The target, a bacterial ABM domain-containing protein: MIREAAMLHVKEGFEGEFEEAFRRAEPIISGMKGYLSHSLSKCMEKTHKYLLLVEWETLEDHTKGFRGSPEYQEWKALLHRFYSPFPVVEHFEDLSNSDRVKRKTD

The starting nanobody: EVQLLESGGGEVQPGGSLRLSCAASGFTISSYNMHWYRQAPGKQREWVSTIFKDGSTIYAESVKGRFTISRDNAKNTLYLQMSSLRAEDTAVYYCARRNREEPGKYVWGQGTLVTVKP

Predicted starting complex, target first:
């Protein structure tokens, strides 16, 4: 499992339109081979800043599968007009989660 | 049975116009987002346009301003009005709907050929 992460900077004043467009885009990405889950979070300190996380079975499912698909063009048509600047997308492998945290010996 | 049947393709000169139709059966077209895709010989299938359930539309940059997606809910039919056609628009055109039972899959028609010749 690989986590895609992007910090999205939405043009000021377009936050509501972006959130609606993202809702329309969700079936695009959730229908892709290798997609596992996603979340979109709004920054509390900067109201036009968002964190997008997407979990994929493999890196190639995102970088070759989604990025190389015709569906990616629809995703861009819905969402890319809102970004200033365009996001840097990075990929992460999980090293720790709550399931790995054991009760310590008292 | 869910079926999509495209028609209206043909030969046209550059700058010409065509209207493609997609007759849907086995489901109500207004209950789904509907799409047009196209595939030129030797190329990957390319997204062209989407009409959402609420009637709003989006277009690929290569066709924006020249193509108009629409639907007639009474006839259960999707349309693509194409104008200012170019050689690059030569392709087989497909209408498509997302398959709710198989995420990541679409229901496709058989396609209709559009040829733009000088």
């Amino acid at each position: 499992m690989i986590r895609e992460a992007a910090m999205l900077h939405v043009k000021e004043g377009f936050e509501g339109e972006f959130e609606e467009a993202f809702r329309r885009a969700e079936p695009i990405i959730s229908g892709m081979k290798g997609y596992l889950s996603h979340s979109l979070s709004k920054c509390m300190e900067k109201t036009h800043k968002y964190l997008l996380l997407v979990e994929w079975e493999t890196l190639e499912d995102h970088t070759k599968g989604f990025r190389g698909s015709p569906e990616y063009q629809e995703w861009k048509a819905l969402l890319h007009r809102f970004y200033s600047p365009f996001p840097v997308v990075e990929h992460f492998e999980d090293l720790s989660n709550s399931d790995r945290v054991k009760r310590k010996t008292d | 049975e869910v079926q999509l049947l495209e028609s209206g393709g043909g030969e046209v000169q550059p700058g010409g116009s065509l209207r493609l139709s997609c007759a849907a059966s086995g489901f109500t077209i207004s209950s789904y987002n509907m799409h047009w895709y196209r595939q030129a010989p030797g190329k990957q299938r390319e997204w062209v346009s989407t009409i959402f359930k609420d009637g709003s539309t989006i277009y690929a940059e290569s066709v924006k301003g020249r193509f108009t997606i629409s639907r007639d809910n009474a006839k259960n039919t999707l349309y693509l009005q194409m104008s200012s056609l170019r050689a690059e628009d030569t392709a087989v055109y497909y209408c498509a709907r997302r398959n709710r039972e198989e995420p990541g899959k679409y229901v496709w028609g058989q396609g209709t050929l559009v040829t733009v010749k000088p």

The site is mostly helical and spans two stretches of the target, E20 to G31 and G68 to L78. From the binder's CDR2, F52, D54 and S56 gather around target R24, while F52 and I58 meet target L78. Binder T50 hydrogen-bonds to target E74, framework residues Y37 and W47 cover target P70, and CDR3 reaches target P27, G31 and E71.

Numbering runs sequentially along each chain, not by an antibody scheme. All structures and outcomes here come from computation, not from experiment. Each trial makes substitutions in the current lead, the best binder so far.

Trial 1, I58V, ranks far worse than the starting design. I58 rests against target E74 and L78, and with valine the complex can no longer be modelled reliably. Valine is only one carbon smaller, which suggests that reach matters here.

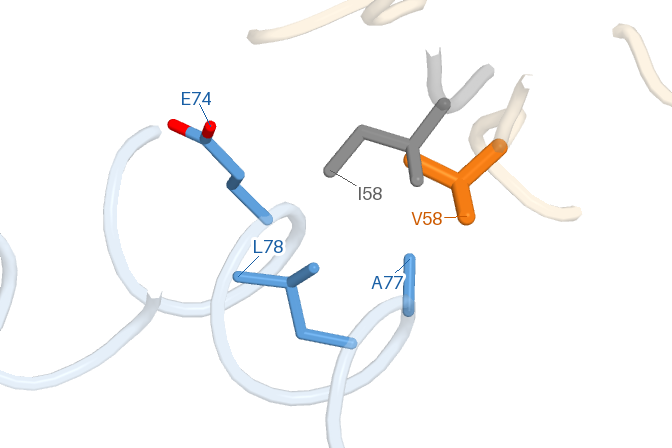
I58V beside target E74, A77 and L78, with the old side chain gray, the new one orange and target residues blue. The close-ups each come from a single predicted structure, whose polar contacts are dashed; some don't hold up in repeat predictions, and the text doesn't count them.

Trial 2, F52R, is expected to reduce affinity sharply. The phenylalanine ring lies against target R24 and L78, whereas the variant has no dependable binding position. Arginine probably gives up that nonpolar contact while bringing a second positive charge close to R24.

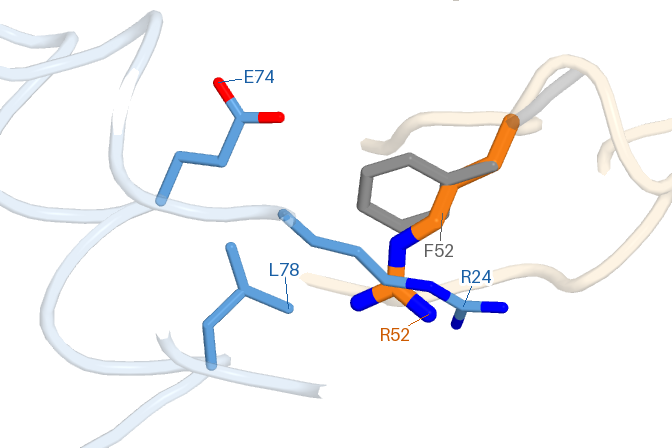
F52R overlaid on the earlier pose, with target R24, E74 and L78.

In trial 3, D54Y ranks much worse. D54 forms a salt bridge with target R24, which a neutral tyrosine cannot replace. That loss is a likely cause, though the variant's placement is too uncertain to show new contacts.

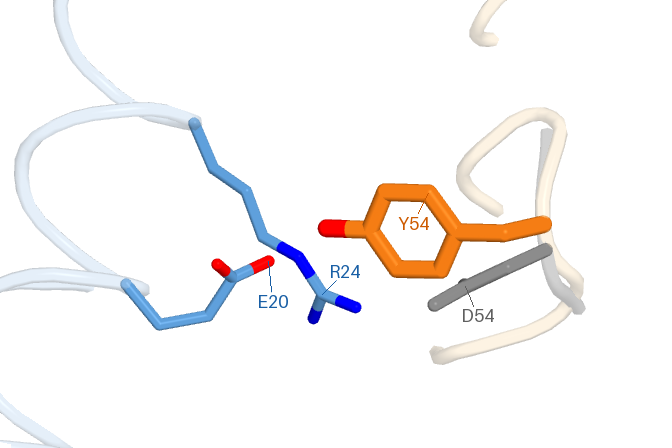
D54Y overlaid on the earlier pose, with target E20 and R24.

Trial 4, Y59F/G104A, leaves predicted affinity about the same and is not kept. Either ring at position 59 only grazes target A77. A104 retains glycine's backbone hydrogen bond with target G31 and adds some packing there, without evident benefit for the pair.

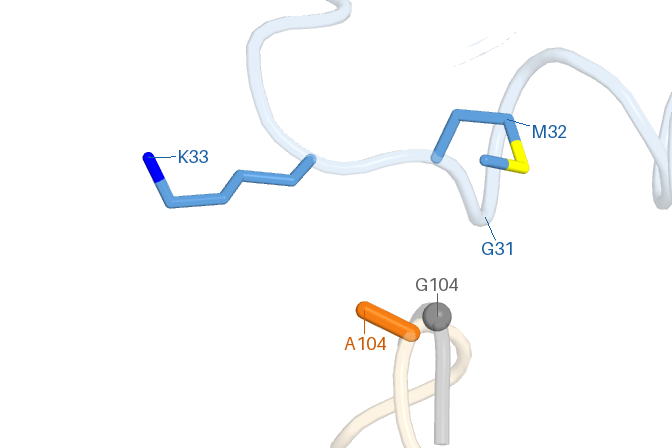
G104A with target G31, M32 and K33.

Trial 5, K53I, is expected to enhance affinity, and the variant becomes the current lead. Neither lysine nor isoleucine keeps up a contact with the target, so direct interactions do not explain the gain. Elsewhere, binder R98 acquires a salt bridge with target E74, and binder Y106 loses its packing against target E71. The effect may be indirect, through a shift in how the binder sits.

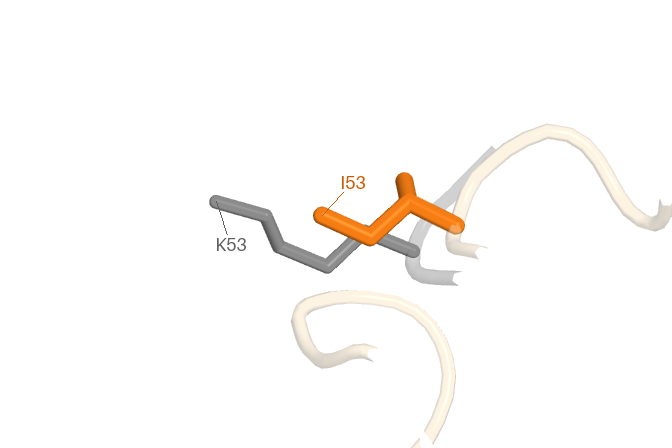
K53I, with no target residue near enough to draw.

Trial 6, I58S/R98N, ranks far below the current lead. There, I58 touches target A77 and L78, and R98 pairs with target E74. Serine removes nonpolar bulk and asparagine removes the charge, and no reliable complex emerges. Either substitution, or both, could be responsible.

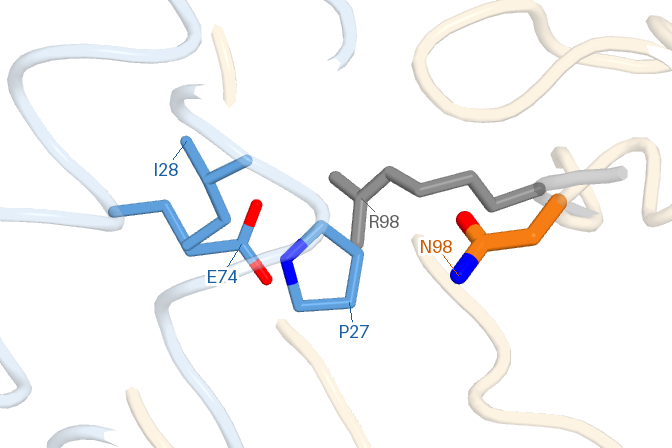
R98N overlaid on the earlier pose, with target P27, I28 and E74.

With D54W/P103I in trial 7, predicted affinity falls steeply. The pair replaces the aspartate that bridges to target R24 and the proline that leans on target P27, leaving the binding position unresolved. The earlier D54Y result makes position 54 a suspect, but the share due to P103I is unknown.

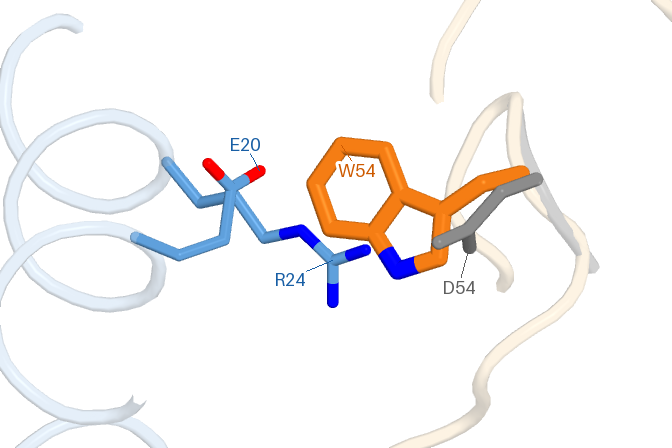
D54W overlaid on the earlier pose, with target E20 and R24.

Trial 8, G104E, ranks worse. Glycine only brushes target G31 in the current lead, and glutamate makes fuller contact. However, binder R98 trades its salt bridge with target E74 for a hydrogen bond to the backbone of target P27, and binder Y106 loses a hydrogen bond to target E71. A larger, acidic side chain may draw CDR3 away from these two glutamates.

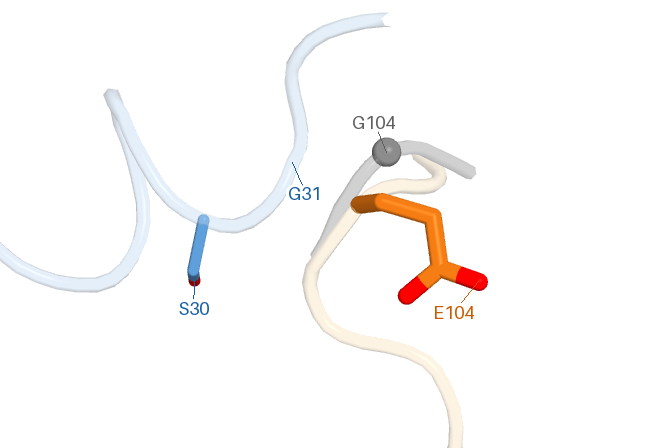
G104E with target S30 and G31.

Trial 9, S56F/N99D, ranks better, and both substitutions join K53I in the current lead. S56 hydrogen-bonds to target R24, whereas F56 lies against it, plausibly a good match because arginine offers a long stem and a flat head to an aromatic ring. Position 99 has no lasting target contact in either form, and binder D54 now sits near the like charge of target E20. The direct change is at 56, but the two substitutions' effects cannot be separated.

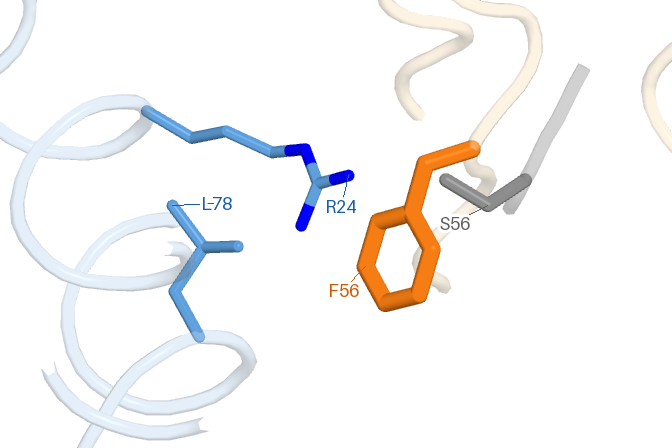
S56F with target R24 and L78.

Trial 10, R98N/P103Y, is expected to reduce affinity greatly. R98 contacts target I28 and forms the salt bridge with E74, while the shorter, neutral asparagine merely skims target P27. Position 103 moves from target P27 to G31, and binder Y106 loses its hydrogen bond to target E71. New contacts from binder W47, T50 and I58 apparently do not compensate.

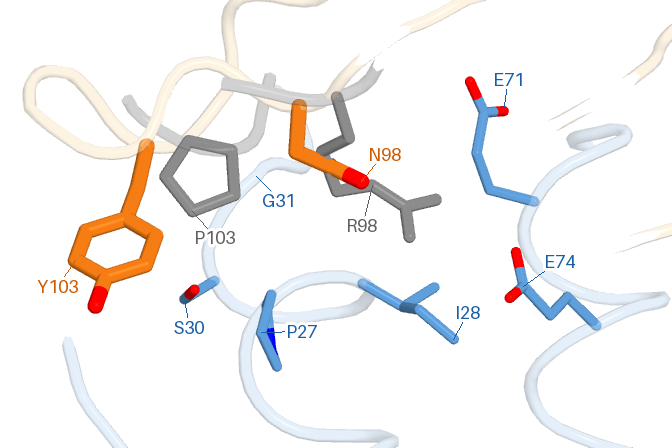
R98N/P103Y with target P27, I28, G31, E71 and E74.

In trial 11, D54K/F56R ranks far worse. A salt-bridge partner and an aromatic neighbour of target R24 both become positively charged, and the modelled binder finds no convincing position. Repulsion from R24 is a reasonable explanation, despite any attraction the nearby target E20 might offer.

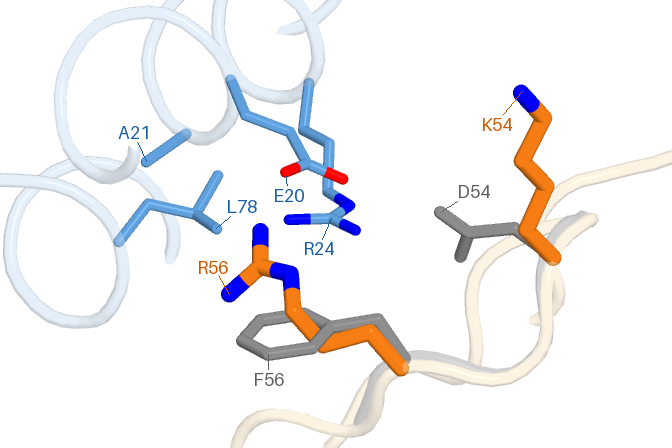
D54K/F56R overlaid on the earlier pose, with target E20, A21, R24 and L78.

Trial 12, R98F, brings a large drop in predicted affinity. Phenylalanine keeps the contact with target I28 and adds one with E71, but cannot form the salt bridge to E74. Binder Y37 gains a hydrogen bond to that glutamate, while binder W47, I58 and P103 each lose some packing. This single substitution suggests that bulk at 98 is no replacement for charge.

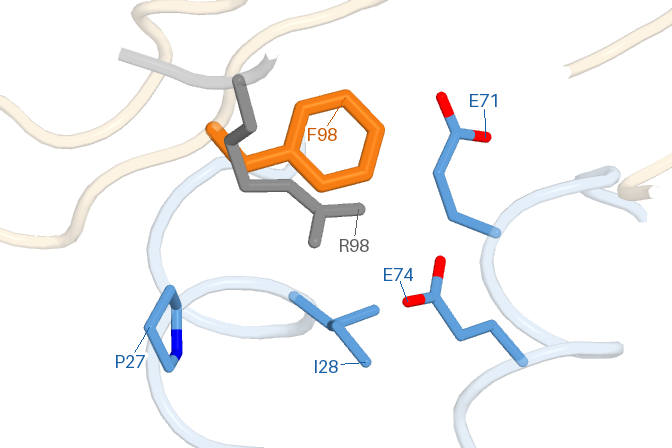
R98F with target P27, I28, E71 and E74.

Trial 13, I58V/R98L, ranks much worse. Valine still touches target A77 but no longer reaches L78. Leucine gives up arginine's contacts with target I28 and E74 for a glancing one with P27, and binder P103 and Y106 also lose interactions. Both substitutions may contribute, since each position is sensitive when changed alone.

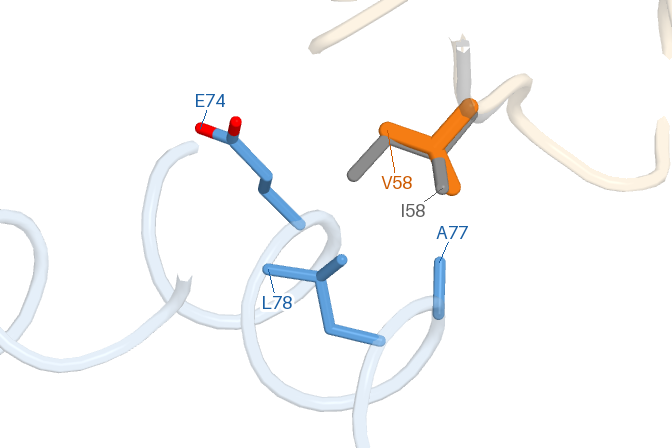
I58V with target E74, A77 and L78.

Trial 14, H35N, ranks about level with the current lead, which stays in place. Histidine and asparagine both hydrogen-bond to target E74 from this CDR1 position, so they appear to do the same job.

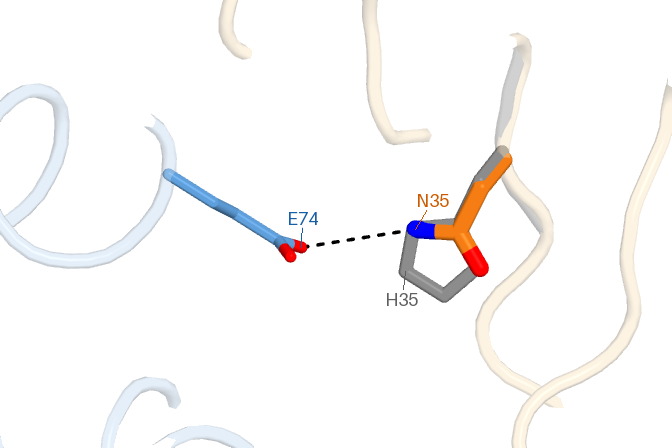
H35N with target E74.

Trial 15, F52I, is expected to reduce affinity by a wide margin. The ring spans target R24 and L78, but isoleucine holds on to neither. Binder F56 picks up contact with L78, yet binder R98 loses its salt bridge and binder Q44 lets go of target G68 and P70. Taken with F52R, this suggests that the ring's size and shape matter beyond its nonpolar character.

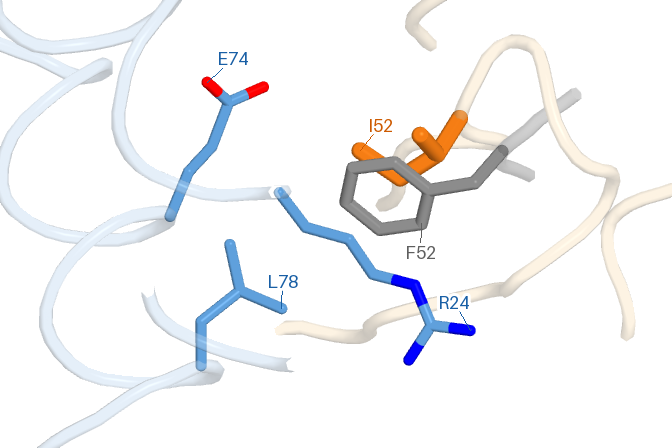
F52I with target R24, E74 and L78.

In trial 16, D54F/Y59D ranks far worse. Phenylalanine removes the like-charge pairing with target E20, but also the salt bridge with R24, and aspartate replaces a tyrosine that hardly meets target A77. The variant cannot be placed with confidence. The lost bridge fits every result at position 54, although Y59D may add to the cost.

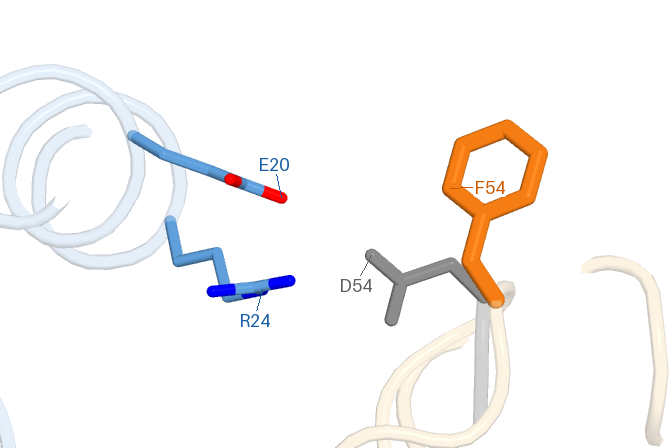
D54F overlaid on the earlier pose, with target E20 and R24.

The best design overall carries K53I/S56F/N99D and ranks far better than the start, with a confidently predicted interface: EVQLLESGGGEVQPGGSLRLSCAASGFTISSYNMHWYRQAPGKQREWVSTIFIDGFTIYAESVKGRFTISRDNAKNTLYLQMSSLRAEDTAVYYCARRDREEPGKYVWGQGTLVTVKP

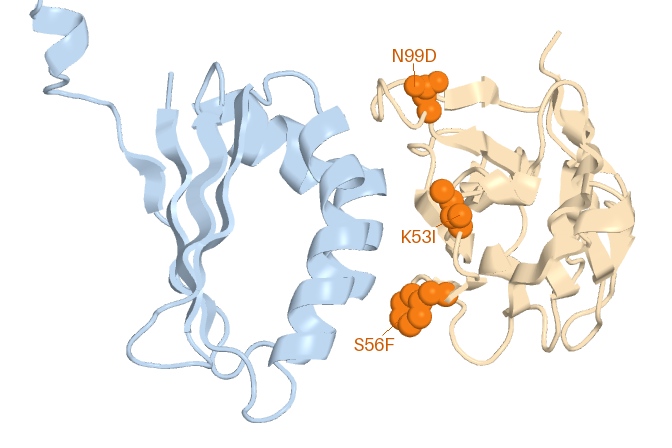
The final complex, with the target pale blue, the binder pale orange and side chains that differ from the start as orange spheres.

The predictions favor a binder that surrounds target R24 with an acid and aromatic rings: aspartate at 54, phenylalanine at 52 and probably phenylalanine at 56. They also favor isoleucine at 58, long enough to reach target L78, and arginine at 98, which lies along target I28 and pairs with E74. Position 35 can hydrogen-bond to that glutamate as either histidine or asparagine, while framework Y37, Q44 and W47 cover the area around target P70. Away from direct contact, isoleucine is preferred to lysine at 53, and D99 has support only alongside F56.

The changes to avoid, on these predictions, are positive charges facing target R24, loss of either salt bridge, smaller side chains at 52 or 58, and glutamate at 104. Aromatic bulk appears to suit the surface beside R24, but not at the expense of the charged residues at 54 and 98.